Q: The target is the bacterial UPF0235 protein A2Z13_02755.

Target sequence: MTGTSAAFSVRVLPRSAREEVAGIAGDAVRIRLKAPAVENRANEALVRFLSRALGVPCGQVELLAGQRTRHKVVRIHGMSREEIFRRLGLEQPPDQAASLR

Starting binder sequence: SLTVGQIVSKMLEGIEEGDERKVLHHFGMLQRRYRNSRDRGMKAFTLEMPPIMRPLVINFLEAMR

Predicted starting complex, target first:
Amino acid sequence: MTGTSAAFSVRVLPRSAREEVAGIAGDAVRIRLKAPAVENRANEALVRFLSRALGVPCGQVELLAGQRTRHKVVRIHGMSREEIFRRLGLEQPPDQAASLR
Amino acid sequence: SLTVGQIVSKMLEGIEEGDERKVLHHFGMLQRRYRNSRDRGMKAFTLEMPPIMRPLVINFLEAMR
Repeated sequence: MTGTSAAFSVRVLPRSAREEVAGIAGDAVRIRLKAPAVENRANEALVRFLSRALGVPCGQVELLAGQRTRHKVVRIHGMSREEIFRRLGLEQPPDQAASLR
Repeated sequence: SLTVGQIVSKMLEGIEEGDERKVLHHFGMLQRRYRNSRDRGMKAFTLEMPPIMRPLVINFLEAMR
């Protein structure tokens, strides 16, 4: 019954013309959002964006940390990290993840 | 006492503020929590955070030079 979940870091790029995944900058998935960098608006926009991009209900997107900052840590329930990155159009992390095991 | 989520949030605040002391202080707390949890078989969330946060701290420290 325990479902798969994965967490990863995000860097929010606020006040963008459109909402999109803007690649990985070494250590974080960069995500452009239209919302300003105001705590609640950015958080709500991020959750909705990831829900749509991954095809999961908003309730499966959990903001673990960084509620008041542009760097955030999120968890997706019901999906592996590999599948998350695939659906976001990102290459899987290289050997760096393996070195932390 | 802070939860793991609160520790990570304080680190992220320090990164945004450029406050190296705050970042390193809370990263030390996170690493101690990780070590204790690994030895005692505690929550997956606690074990997951240092690998996620370490690259962010490294990048932050490099930018501060």

A: All structures and binding effects discussed here are predicted, and none is measured.

Q: G5, in the binder's first helix, only grazes target A65. True or false: the G5E variant is predicted to bind less tightly than the starting binder.

A: True, far less tightly, and no reliable bound arrangement emerges. Glycine has no side chain, so a charged glutamate may simply not fit this close to the target. The starting binder remains the parent sequence, the best so far and the basis for the next variant.

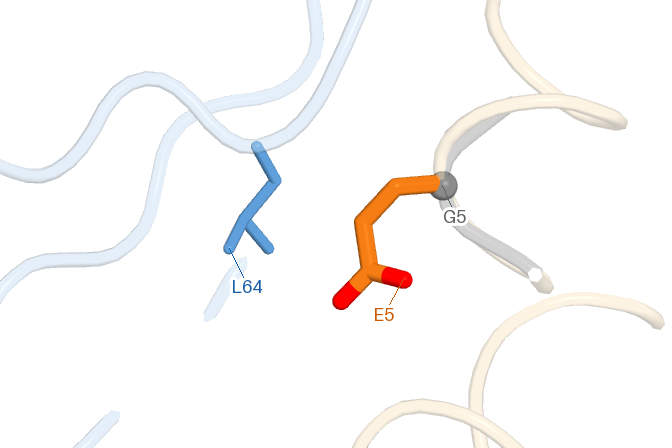
G5E is overlaid on the parent's pose near target L64, with the old residue gray, the new one orange and target residues blue. In every panel, a dashed line is a polar contact in that particular model; the discussion ignores those that don't recur across predictions.

Q: Binder E62, in helix 3, has no lasting contact with the target. Is E62K favourable or unfavourable for binding?

A: Neither; it is predicted to be neutral and is not kept. The lysine finds no partner either, which probably explains why reversing the charge matters little. Binder P51 loses its contact with target L100 at no apparent cost.

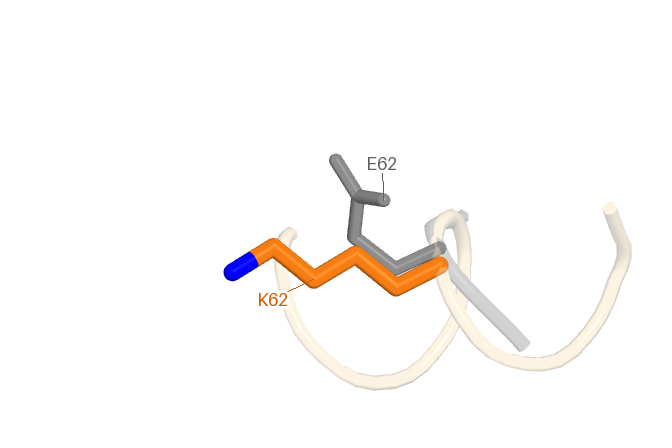
E62K is shown with no target residue near enough to draw.

Q: E13, in binder helix 1, rests against target T69. Would E13Y strengthen the binder's grip?

A: No, it weakens the predicted grip, so E13 stays. Tyrosine still meets T69. The contact between binder P51 and target L100 disappears, but that also happens with the neutral E62K, so the contacts do not explain the decline.

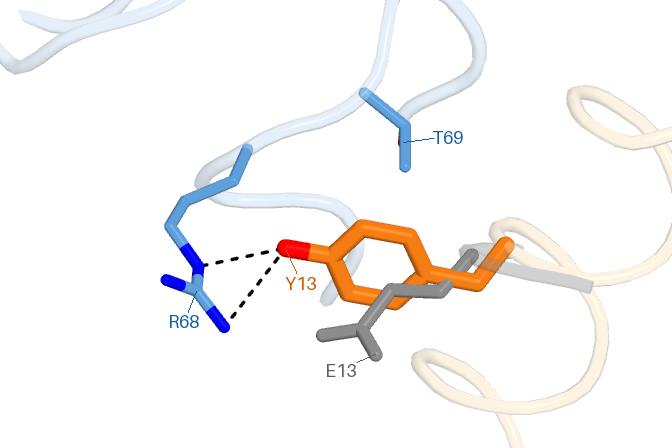
E13Y appears beside target R68 and T69.

Q: G28, in binder helix 2, does not consistently touch the target. Could G28R weaken the interaction?

A: Unlikely; computed binding stays similar, and the parent sequence is unchanged. Arginine also forms no stable contact, suggesting that this position lies outside the interface.

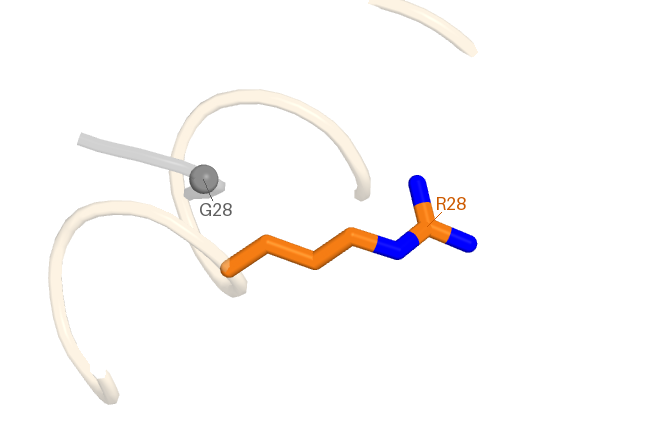
G28R is shown with no target residue within drawing range.

Q: Binder V8, in helix 1, sits against A65 on a target strand. True or false: the V8L variant binds less tightly than the parent sequence.

A: True, predicted binding is far weaker, and valine stays. The variant has no dependable placement on the target. Leucine is also hydrophobic but reaches farther, and may overfill a snug space.

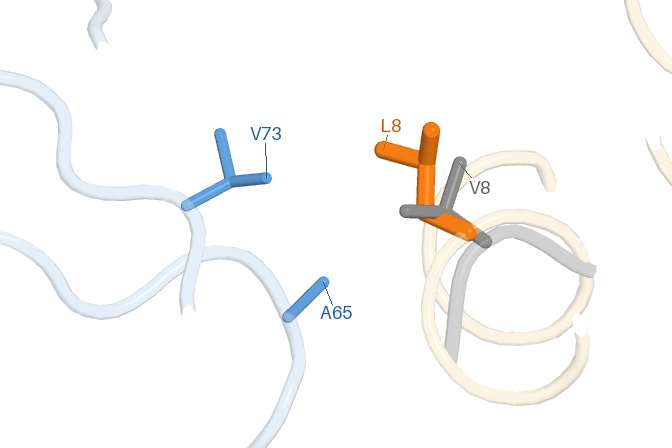
V8L is drawn with target A65 and V73.

Q: I15, also in binder helix 1, just brushes target H71. Is I15F favourable or unfavourable?

A: Strongly unfavourable in the prediction, so it is dropped. No convincing complex forms. A light contact need not mean spare room: the rigid ring could crowd the target or disturb the packing of the binder's own helices.

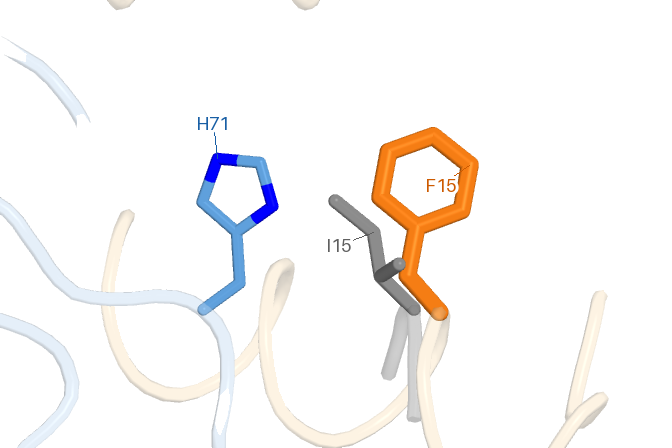
I15F appears next to target H71.

Q: S9, in binder helix 1, hydrogen-bonds to the backbone of G66 in a target loop. Would S9V strengthen the grip?

A: No, the modelled grip is much weaker, and serine is retained. The variant cannot be placed with confidence. Valine has no hydroxyl, so it probably forfeits the hydrogen bond while pushing a branched, nonpolar group toward polar backbone.

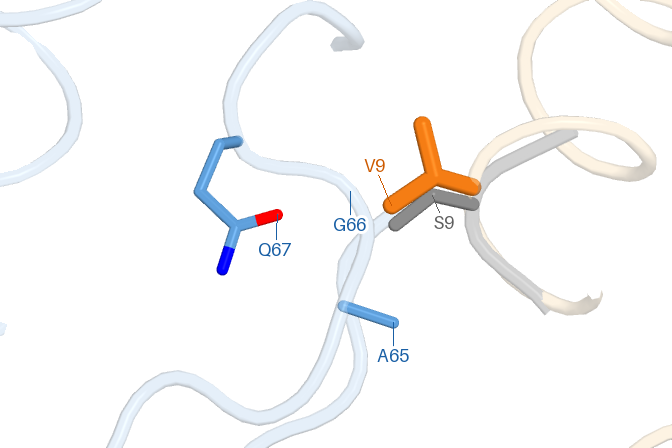
S9V is overlaid on the parent's pose beside target A65, G66 and Q67.

Q: I52, in binder helix 3, nestles against A7 on a target strand. Could I52T weaken the interaction?

A: Yes, it is expected to weaken it greatly, and it is not adopted. The binding geometry becomes uncertain. Threonine keeps isoleucine's branching but is smaller and polar, so it likely gives up hydrophobic packing against the strand.

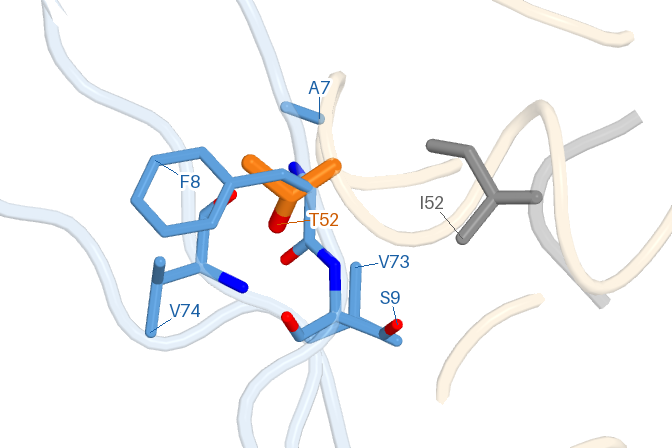
I52T is overlaid on the parent's pose among target A7, F8, S9, V73 and V74.

Q: I52W puts a larger side chain at that same contact with target A7. True or false: this variant binds less tightly than the parent sequence.

A: True, by a wide predicted margin, so I52 remains. Again there is no trustworthy bound structure. With both a small polar residue and a bulky aromatic one faring badly, the site seems to need a medium-sized hydrophobic side chain.

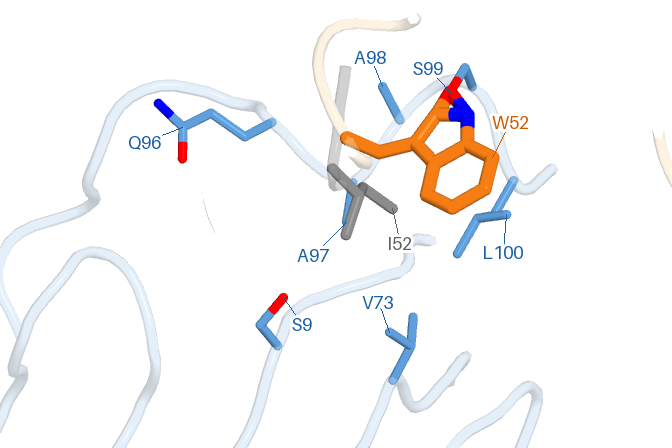
I52W is shown with target S9, V73 and the stretch from Q96 to L100.

Q: Binder R54, in helix 3, leans on L100 near the end of the target chain. Is R54E favourable or unfavourable?

A: Neither; it looks neutral in the prediction and is not carried forward. Glutamate keeps the L100 contact and hydrogen-bonds to target S99, while binder P50 picks up target L100 and binder P51 picks up target A97. Chain ends are often mobile, which may be why these additions bring no clear benefit.

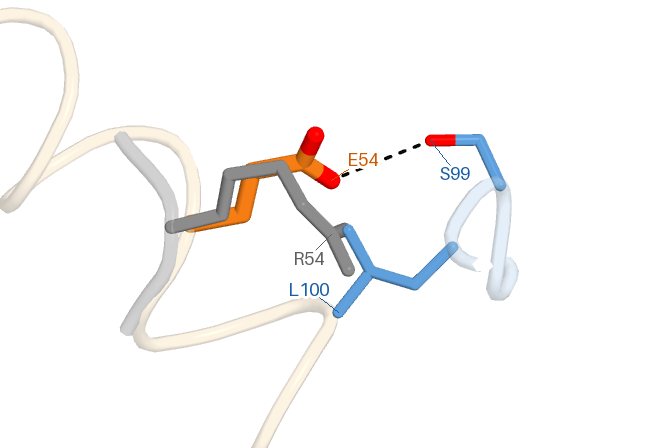
R54E appears with target S99 and L100.

Q: F45, in binder helix 3, lies against L64 on a target strand. Would F45M strengthen the grip?

A: Yes, it strengthens predicted binding, and this variant becomes the parent sequence. Methionine touches the same L64. Its slimmer, flexible side chain may settle more easily than a rigid ring while keeping the contact hydrophobic.

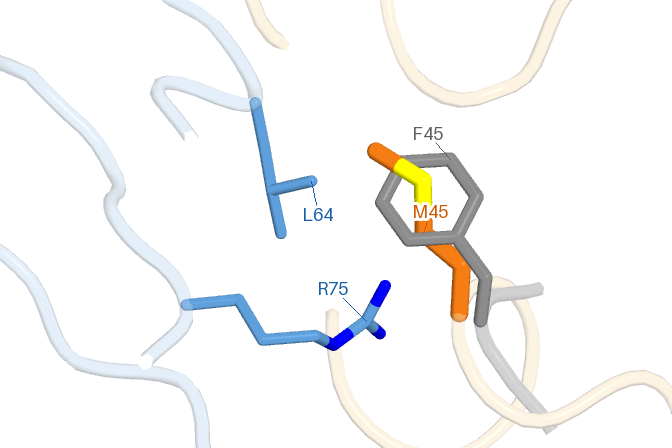
F45M is drawn beside target L64 and R75.

Q: Binder E48, in helix 3, forms a salt bridge with target R75. Could E48W weaken the interaction?

A: Yes, computed binding is weaker, so E48 stays. Tryptophan lies against target A7 and L64, but the salt bridge is gone. The nonpolar contact apparently cannot make up for leaving the arginine without its acidic partner.

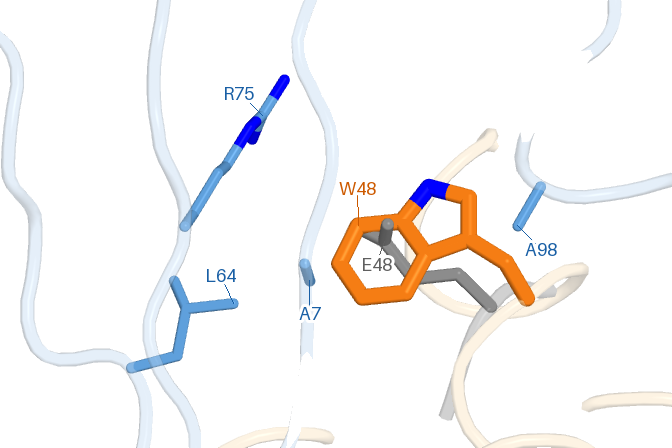
E48W is shown among target A7, L64, R75 and A98.

Q: V8I changes the binder's helix 1 valine that meets target A65. True or false: this variant binds less tightly than the parent sequence.

A: True, it is predicted to bind less tightly and is set aside. Isoleucine still reaches A65, and the setback is smaller than with leucine. Both add a carbon to what seems a tight space, but isoleucine branches close to the backbone as valine does, which may soften the penalty.

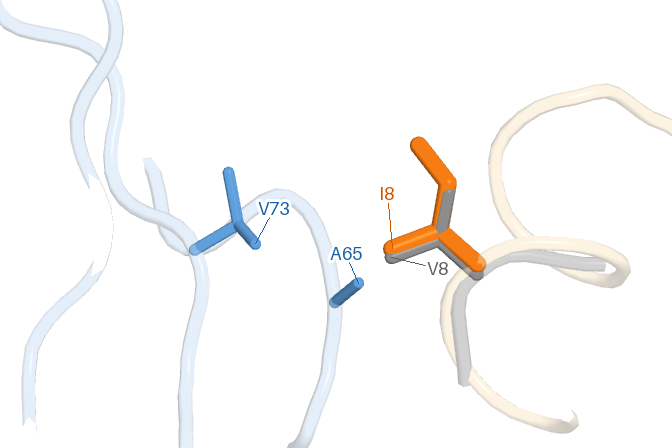
V8I appears with target A65 and V73.

Q: E16, in binder helix 1, touches target T69 and forms both a salt bridge with target R70 and a hydrogen bond to its backbone. Is E16L favourable or unfavourable?

A: Highly unfavourable for modelled binding, so glutamate is kept. The variant finds no well-defined position on the target. Leucine's side chain offers neither a charge nor a hydrogen-bond acceptor, so the binder probably loses an anchor on this loop.

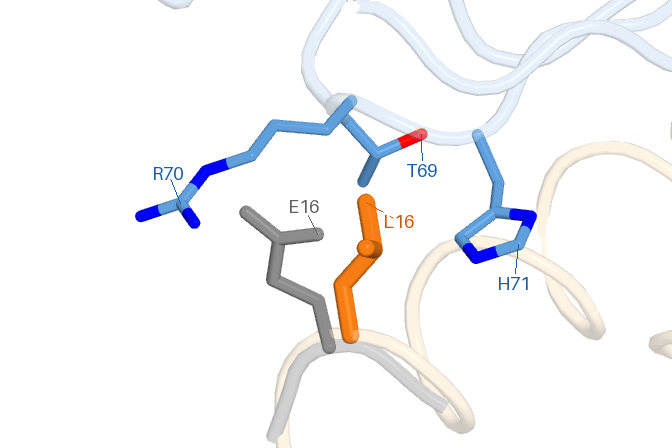
E16L is overlaid on the parent's pose near target T69, R70 and H71.

Q: P50, in binder helix 3, has no persistent target contact. Would P50L strengthen the grip?

A: Yes, binding is predicted to strengthen, and P50L joins F45M in the parent sequence. Leucine does not engage the target either, but binder I52 gains a contact with target V73 while binder M45 loses its contact with target L64. The benefit is probably indirect: proline interrupts helical hydrogen bonding, and replacing it may steady or reseat the helix.

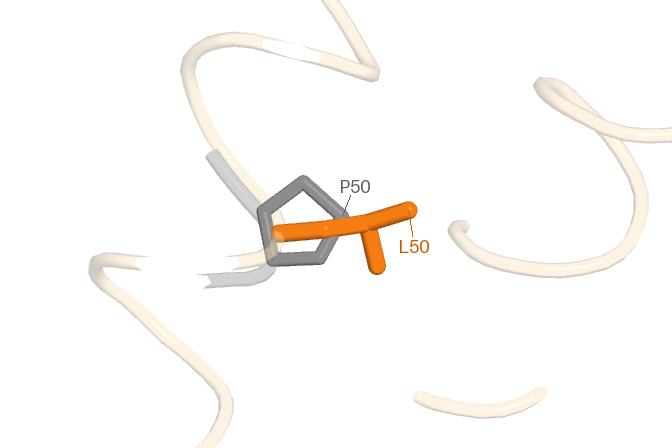
P50L is shown with no target residue close enough to include.

Q: Neighbouring binder P51 has no regular contact with the target in the current parent sequence. Could P51N weaken the interaction?

A: Unlikely; it is expected to strengthen it, and the mutation is kept. Asparagine has no consistent target partner, and packing is lost between binder E48 and target A7 and between binder I52 and target S9. The contacts do not explain the gain, though removing this proline may let the backbone relax.

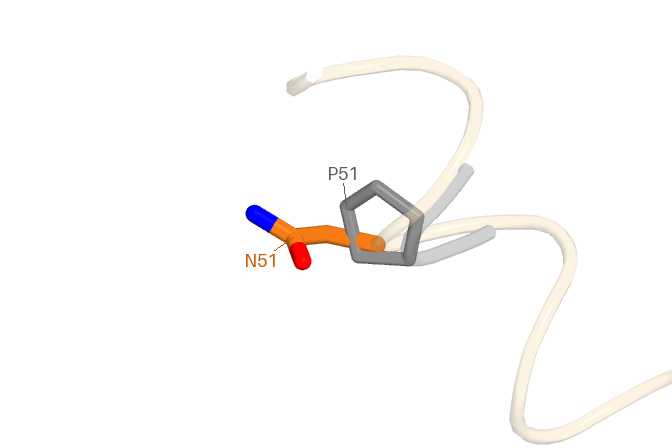
P51N is shown with no target residue near enough to appear.

Q: Which design is best overall?

A: The one carrying F45M/P50L/P51N. It is predicted to bind far better than the starting binder, with a confidently modelled interface.

Its sequence is: SLTVGQIVSKMLEGIEEGDERKVLHHFGMLQRRYRNSRDRGMKAMTLEMLNIMRPLVINFLEAMR

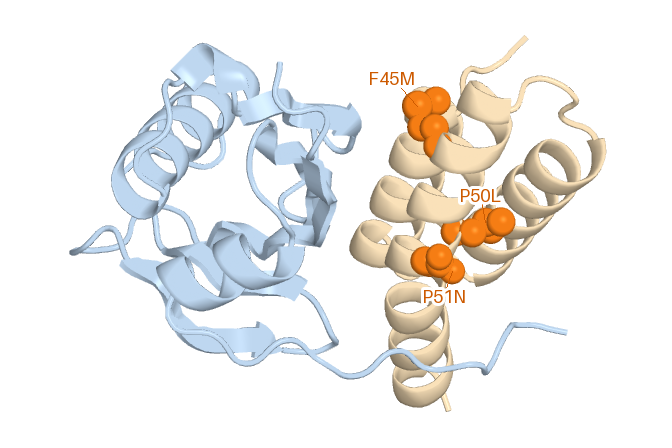
The whole complex shows the target in pale blue and the binder in pale orange, with the F45M/P50L/P51N side chains as orange spheres.

Q: What does this target want from a binder?

A: The predictions favour two helices that fit compact hydrophobic side chains against the target's strands, flanked by polar anchors. In binder helix 1, V8 and L12 cover target A65, with L12 also reaching target H71 and K72. Binder S9 supplies a small hydrogen-bonding group for the backbone of target G66, binder E13 meets target T69, and binder E16 pairs its negative charge with target R70.

In helix 3, binder E48 provides the acid for target R75 and hydrogen-bonds to the backbone of target A7. Binder M49 covers target L64 and V73, and binder I52 covers target A7 and V73. Farther along, binder P55 and N59 meet target D27 and G26, respectively. The predictions also prefer methionine to phenylalanine at binder position 45, and leucine and asparagine to the prolines at 50 and 51, although none of these ends up as a steady contact.

They argue against extra bulk at binder positions 5, 8 and 15, tyrosine at 13, a small polar or large aromatic residue at 52, and hydrophobic replacements for S9, E16 or E48. Charge changes at binder positions 28, 54 and 62 make little predicted difference. The favoured binder keeps its close fit and polar anchors while easing the likely strain in helix 3.